An arginine projects from a helix of the target, an ATP-grasp domain-containing protein from Paenibacillus, placing a positive charge beside a patch of leucine, isoleucine and proline. The binder modelled against this site is a nanobody. All structures and binding effects described here are computed predictions, credible but unmeasured.

Target sequence: MTYVGYRPNVPVPETNNKLFSQMRGNIIAVLPEYLGVNRNGQLSFFVKDGALRTFFRPECVEMINLLDDEPGGLTRKGLIDLLAALETALKKRKTILYADVILLYEADEDGSLAYLELNIRNQIHYAS

Starting nanobody: EVQLVESGGGLVQAGGSLRLSCVASGIPSLSEFVAWYRQPPGNERDWVATILDGGPYYADSVKGRFTVSRDNAKNTLYLQMNSLEPEDTATYYCWDADRKIWGQGTLVTVSS

Co-folded model of the target and the binder:
Amino acid sequence: MTYVGYRPNVPVPETNNKLFSQMRGNIIAVLPEYLGVNRNGQLSFFVKDGALRTFFRPECVEMINLLDDEPGGLTRKGLIDLLAALETALKKRKTILYADVILLYEADEDGSLAYLELNIRNQIHYAS
Amino acid sequence: EVQLVESGGGLVQAGGSLRLSCVASGIPSLSEFVAWYRQPPGNERDWVATILDGGPYYADSVKGRFTVSRDNAKNTLYLQMNSLEPEDTATYYCWDADRKIWGQGTLVTVSS
Repeated sequence: MTYVGYRPNVPVPETNNKLFSQMRGNIIAVLPEYLGVNRNGQLSFFVKDGALRTFFRPECVEMINLLDDEPGGLTRKGLIDLLAALETALKKRKTILYADVILLYEADEDGSLAYLELNIRNQIHYAS
Repeated sequence: EVQLVESGGGLVQAGGSLRLSCVASGIPSLSEFVAWYRQPPGNERDWVATILDGGPYYADSVKGRFTVSRDNAKNTLYLQMNSLEPEDTATYYCWDADRKIWGQGTLVTVSS
């Protein structure tokens, strides 16, 4: 089986700075109805040629707490920490050319960022 | 009682400009994270522009045409909308992230 790597047909940025800026905007966009109200969640992005192609906007499905209403979601400080961690992670990597990028987060009880995971799932295409 | 009140909406021709205001009352200041969202008729609320710790951020669809700003002395968030297109037709809402409150909205209609 012969694997064929993705090659862009257009000039690409040398860094992930543009990608980060695009992801930041989309993360901010869903804060009131998703990140700010869910203790944990997932944001999924499709990246092509060093730029965001698709943001898979999450639909919030909230499960009711049977005993207590817990504080939910990230605070402003939690979001700032998430964005800083994401920027740092993206700066450590070569330009992302063709991948699904999945961000998983968890907030503490006070809304601070407890956990952040960045998954980069490169697509591998096989030729006959 | 804490309230956000949007104003400045109306009917405008394509290519025109409007300035929206969001005045906060019942609080000493807007939070460091305030934003404009919009809801087109029959669609979900969508993000327009944000001030987060002083820096503005914009949705791609409005970048270069819209400018978000704030006046802390007046406790007011602004949205300057230039080069309006029919696709900008929506009810515009302001949102204060720390207090998790929305304004009532102001309708903008852009005719072709």

Numbering is sequential along each chain, with no antibody scheme. The arginine is target R76, initially touched by binder E32, F33, L52 and D98. Binder F33, W47, T50, L52 and Y57 surround target I28, while binder Y37, W95 and W102 cover target P32. Every mutation is in the binder, and each trial is built on and compared with the best design so far.

The first trial, T50Y/D53Y/Y57L in CDR2, is predicted to be severely damaging. Binder T50 and Y57 originally lie against target I28, but the variant has no reliable placement. Crowding by the new tyrosines is possible, though no single mutation can be blamed.

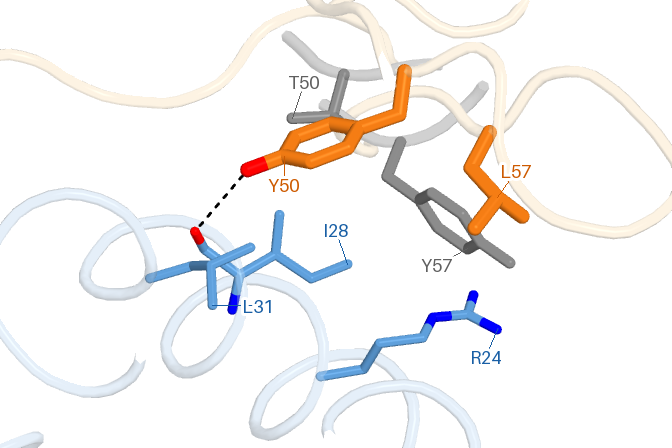
T50Y/Y57L near target R24, I28 and L31, with old side chains gray, new ones orange and target residues blue. Here and below, any dashes link polar atoms that lie close in one sampled model; only those that persist from model to model count as bonds in the text.

F33L/D53T/Y57D is predicted to be damaging. Binder F33 reaches target I28, L31, R76 and L79, whereas leucine keeps only R76. New salt bridges, from binder D57 to target R24 and binder E32 to target R76, apparently cannot offset the lost nonpolar packing.

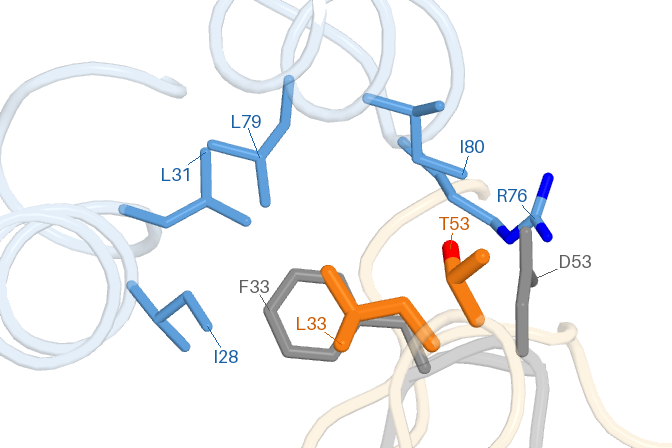
F33L/D53T with target I28, L31, R76, L79 and I80.

For E32D/L52V, the predicted effect is damaging. Both mutations shorten side chains that touch target R76, and binder L52 also meets target I28 and I80. Reduced reach may be responsible, but the variant's position is too uncertain to tell.

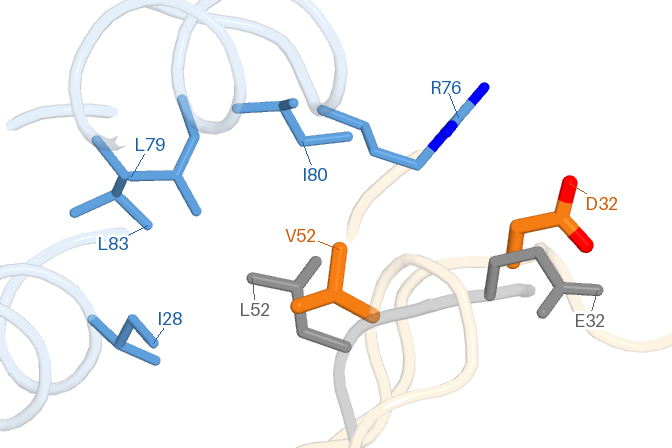
E32D/L52V beside target I28, R76 and I80.

F33R, alone in CDR1, is predicted to be highly damaging. No dependable complex emerges. A positive charge replaces a ring lodged among hydrophobic target residues and next to target R76, so poor solvation and repulsion are likely causes.

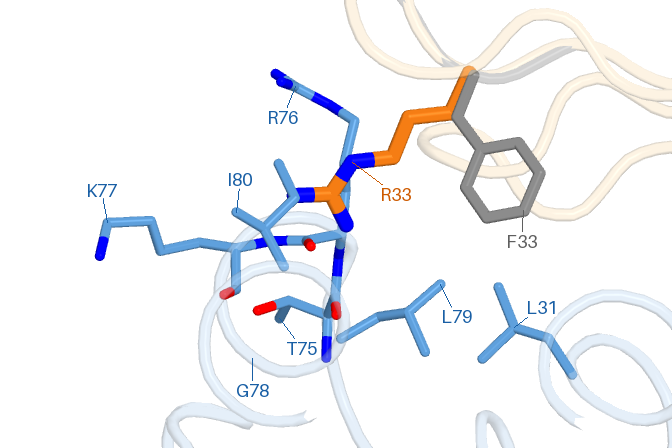
F33R, overlaid on the earlier design's pose, near target L31, R76 and L79.

D53S/W95Y is predicted to be tolerated, leaving the design essentially level, and is not kept. Serine grazes target I80 as aspartate did. Tyrosine holds target P32 but gives up L31, and binder Y57 leaves target I28. A smaller aromatic ring therefore seems adequate at binder position 95.

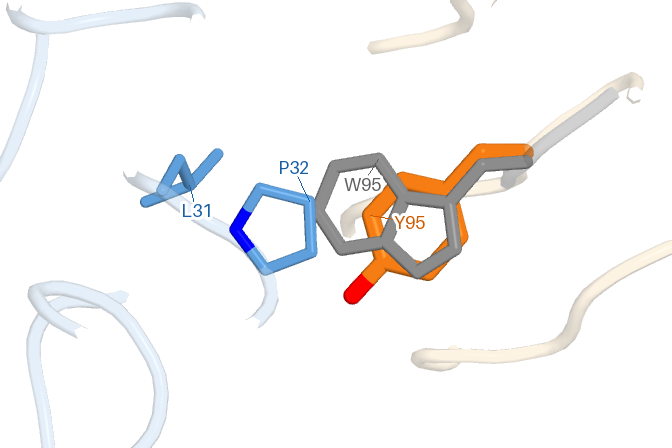
W95Y beside target L31 and P32.

Next comes E32L/L52H/D53K, predicted to be strongly damaging. The model cannot settle on a binding arrangement. Removing acids and adding lysine near target R76 may be unfavorable, as may putting polar histidine where leucine met target I28 and I80.

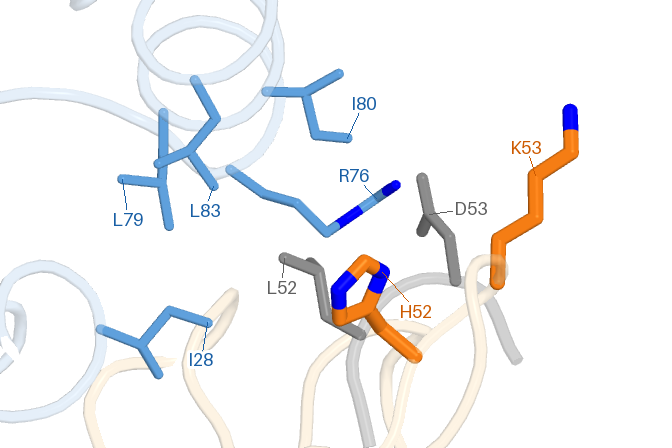
L52H/D53K, superimposed on the earlier design's pose, near target I28, R76 and I80.

Y57V is predicted to be advantageous and is carried forward. Tyrosine rested on target R24 and I28, while valine only brushes R24. Binder T50, L52 and D98 also lose packing, but salt bridges form from binder E32 to target R76 and binder E44 to target R57. These may compensate, although binder E44 also approaches the like-charged target E59.

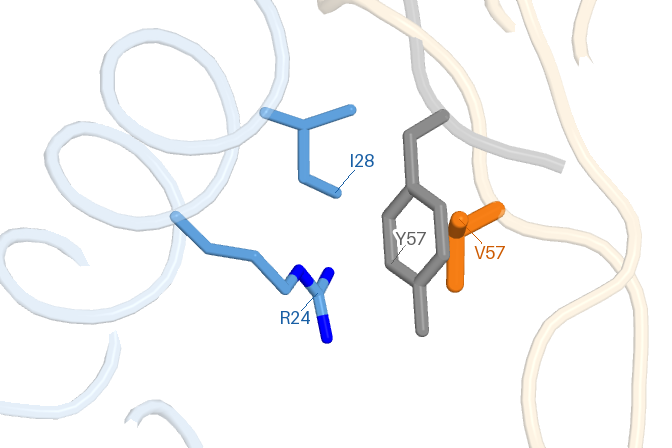
Y57V next to target R24 and I28.

Adding G55K/D98E/K100Q is predicted to be advantageous, and this becomes the best design so far. Binder K55 and E98 make no persistent target contact, and Q100 preserves lysine's hydrogen bond to the backbone of target G36. The benefit may be indirect: binder V57 now settles against target R24, and binder D60 hydrogen-bonds to target S21. Credit cannot be divided among the mutations.

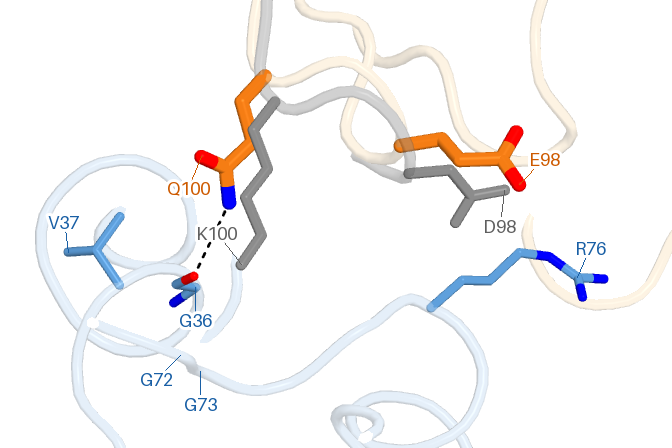
D98E/K100Q with target G36, V37 and R76.

The reversal V57Y is predicted to be severely damaging. Either side chain contacts target R24, but the hydrogen bonds from binder D60 to target S21 and binder Q100 to target G36 disappear. Their loss seemingly outweighs new contacts from binder L52, D53 and E98 to target R76.

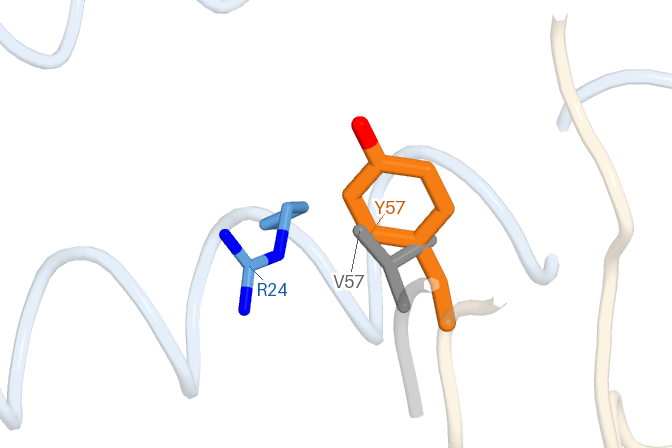
V57Y beside target R24.

W95I/Q100Y, in CDR3, is predicted to be very damaging. It removes the broad ring covering target L31 and P32 and the glutamine bonded to target G36. Either loss could matter, and the variant yields no trustworthy geometry to distinguish them.

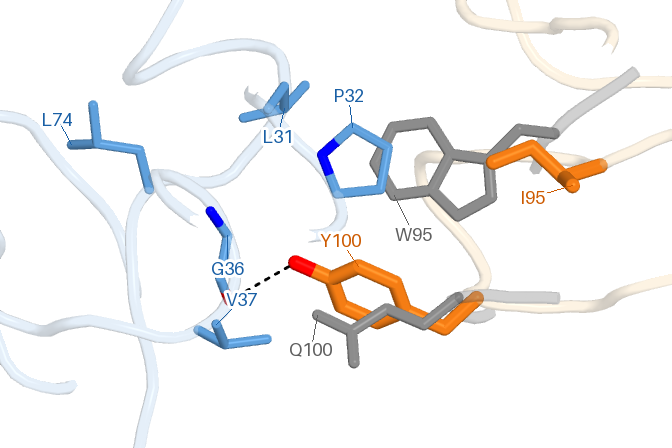
W95I/Q100Y near target L31, P32 and G36.

On its own, D53Q is predicted to be damaging. Both residues lean on target I80, so the contacts offer no explanation. Losing a negative charge near target R76 may contribute.

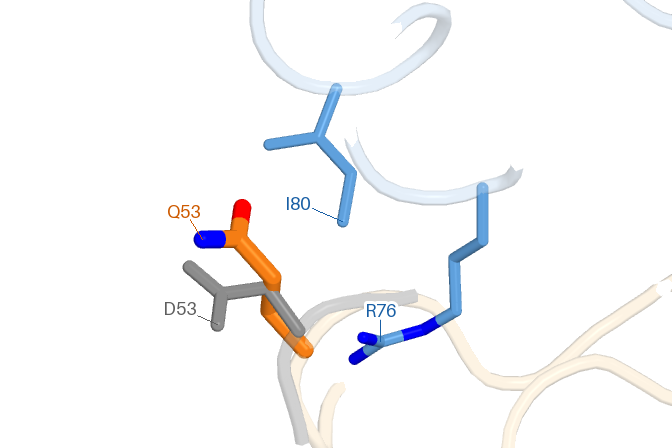
D53Q with target R76 and I80.

With D53E/V57L, the change is predicted to be tolerated, making no appreciable difference, and is not adopted. Glutamate retains both the charge and the contact with target I80, while leucine only skims target R24, where valine sat closely. The result is compatible with a preference for acid at binder position 53.

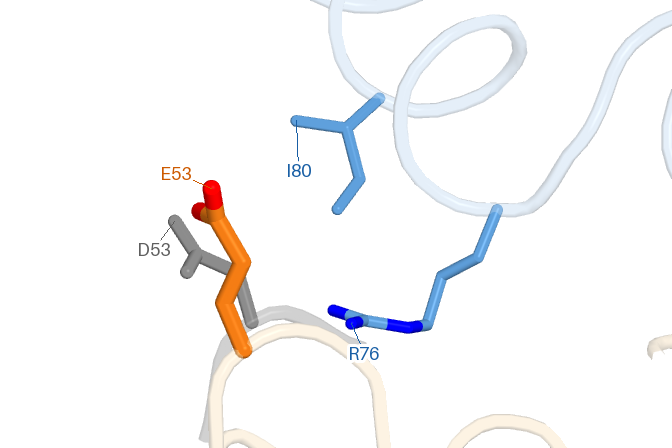
D53E with target R76 and I80.

F33L by itself is predicted to be damaging. Leucine stays against target R76 but loses the ring's contacts with target L31 and L79. Binder L52 and D53 gain contacts with target R76, including a salt bridge from the aspartate, yet these appear insufficient to replace the hydrophobic packing.

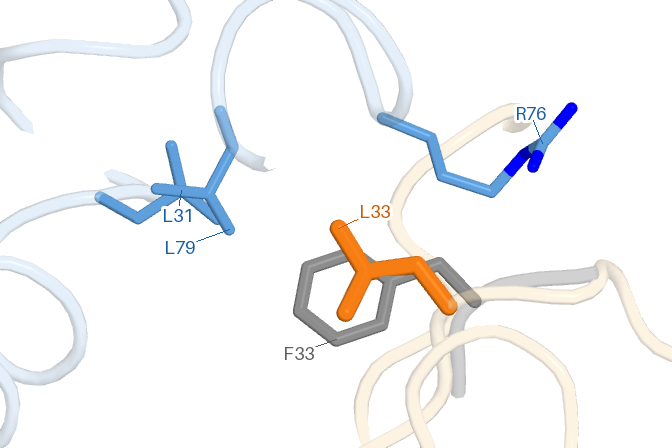
F33L among target L31, R76 and L79.

The pair F33L/V57Y is predicted to be advantageous, and both mutations are kept. Leucine now reaches target L31 as well as R76, and tyrosine adds target I28 to valine's contact with R24. Binder T50 regains target I28, binder L52 regains target R76, and binder Y37 hydrogen-bonds to the backbone of target A29, although binder R45 and D60 lose hydrogen bonds. Each mutation alone harms this same design, which suggests that together they let the nanobody seat differently.

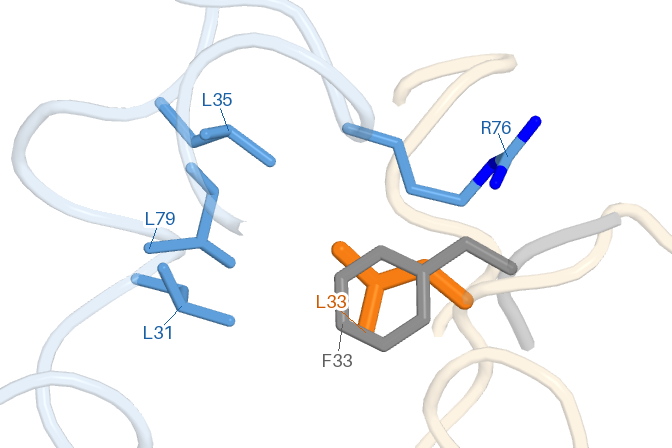
F33L among target L31, L35, R76 and L79.

In this new setting, D53Q is predicted to be strongly damaging. Binder D53 now forms a salt bridge with target R76, whereas neutral glutamine rests on target I80. Breaking that ion pair plausibly explains why the same mutation costs more than before.

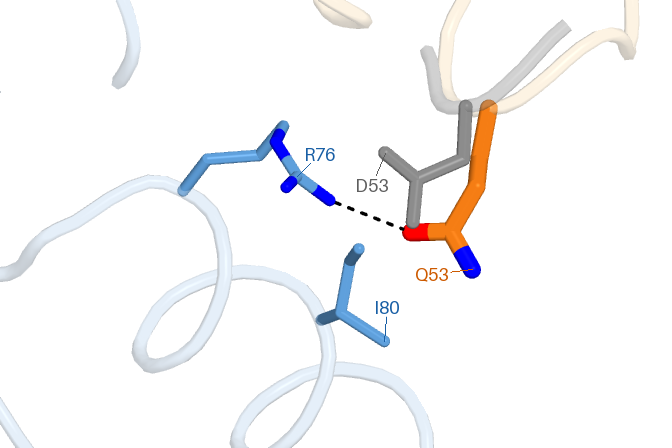
D53Q near target R76 and I80.

L33F/E98D/Q100K restores starting residues and is predicted to be highly damaging. Phenylalanine recovers target L79. However, the shorter aspartate keeps the salt bridge to target R76 without glutamate's packing, and lysine bonds to the backbone of target G36 but not L35, which glutamine also reaches. These losses may matter, as may the pairing of binder F33 with Y57.

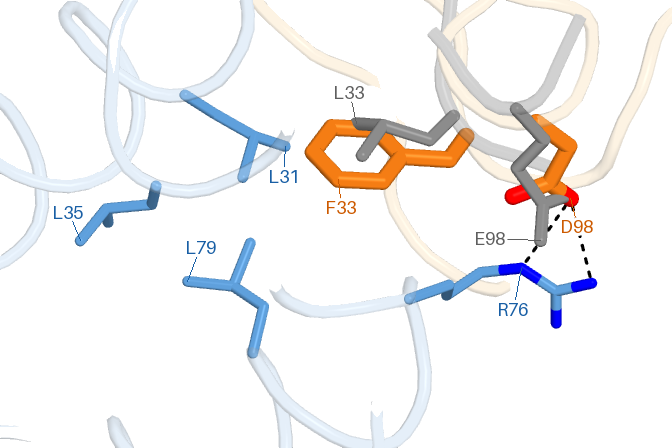
L33F/E98D with target L31, L35, R76 and L79.

For T50S/L52I/Y57F, the predicted effect is severely damaging. Isoleucine preserves leucine's contacts with target R76 and I80, but serine scarcely reaches target I28, and phenylalanine leaves I28 and only grazes target R24. Binder L33, Y37 and E98 lose contacts while E44, R45 and D60 gain them, suggesting that even conservative mutations can shift the whole interface.

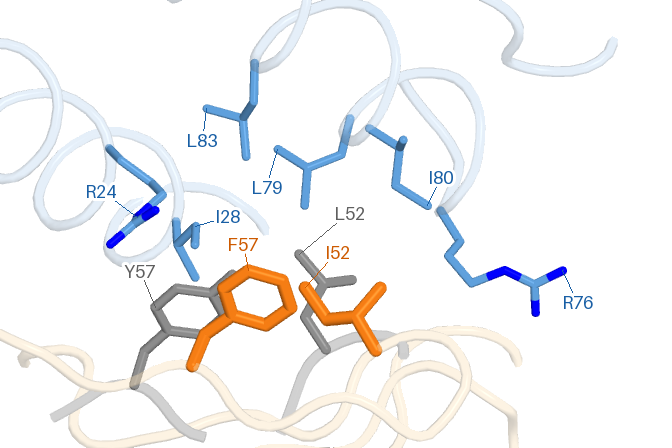
L52I/Y57F near target R24, I28, R76 and I80.

The best design overall is the starting nanobody with F33L/G55K/D98E/K100Q. It is predicted to bind far better than the start, and its interface is modelled with confidence.

Final sequence: EVQLVESGGGLVQAGGSLRLSCVASGIPSLSELVAWYRQPPGNERDWVATILDGKPYYADSVKGRFTVSRDNAKNTLYLQMNSLEPEDTATYYCWDAERQIWGQGTLVTVSS

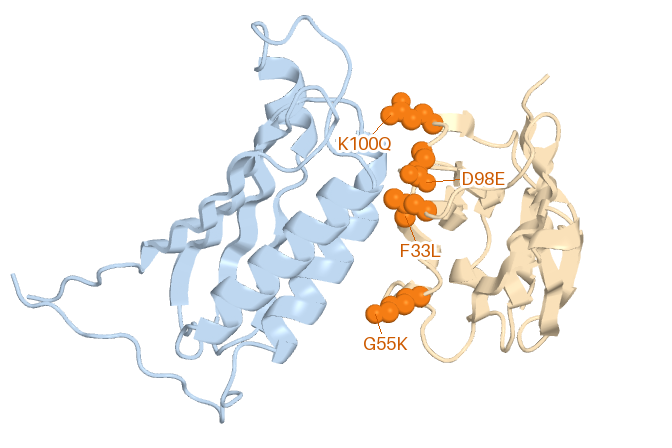
The whole final complex, with the target pale blue, the binder pale orange and side chains that differ from the start as orange spheres.

The predictions favor a binder that surrounds target R76 with both charge and packing: acidic D53 and E98 form salt bridges, while E32, L33 and L52 lie against it. The helix bearing target I28 and P32 takes a largely aromatic surface, made of binder Y37, W47, Y57, W95 and W102 with help from T50. At binder position 100, glutamine suits the backbone of the target loop at L35 and G36.

Binder positions 33 and 57 are best chosen together, with leucine and tyrosine preferred and phenylalanine and valine next. The predictions argue against arginine at 33 and glutamine at 53. With less certainty, because these mutations come only in groups, they also discourage replacing binder T50 or L52, or giving up the aromatic ring at 95.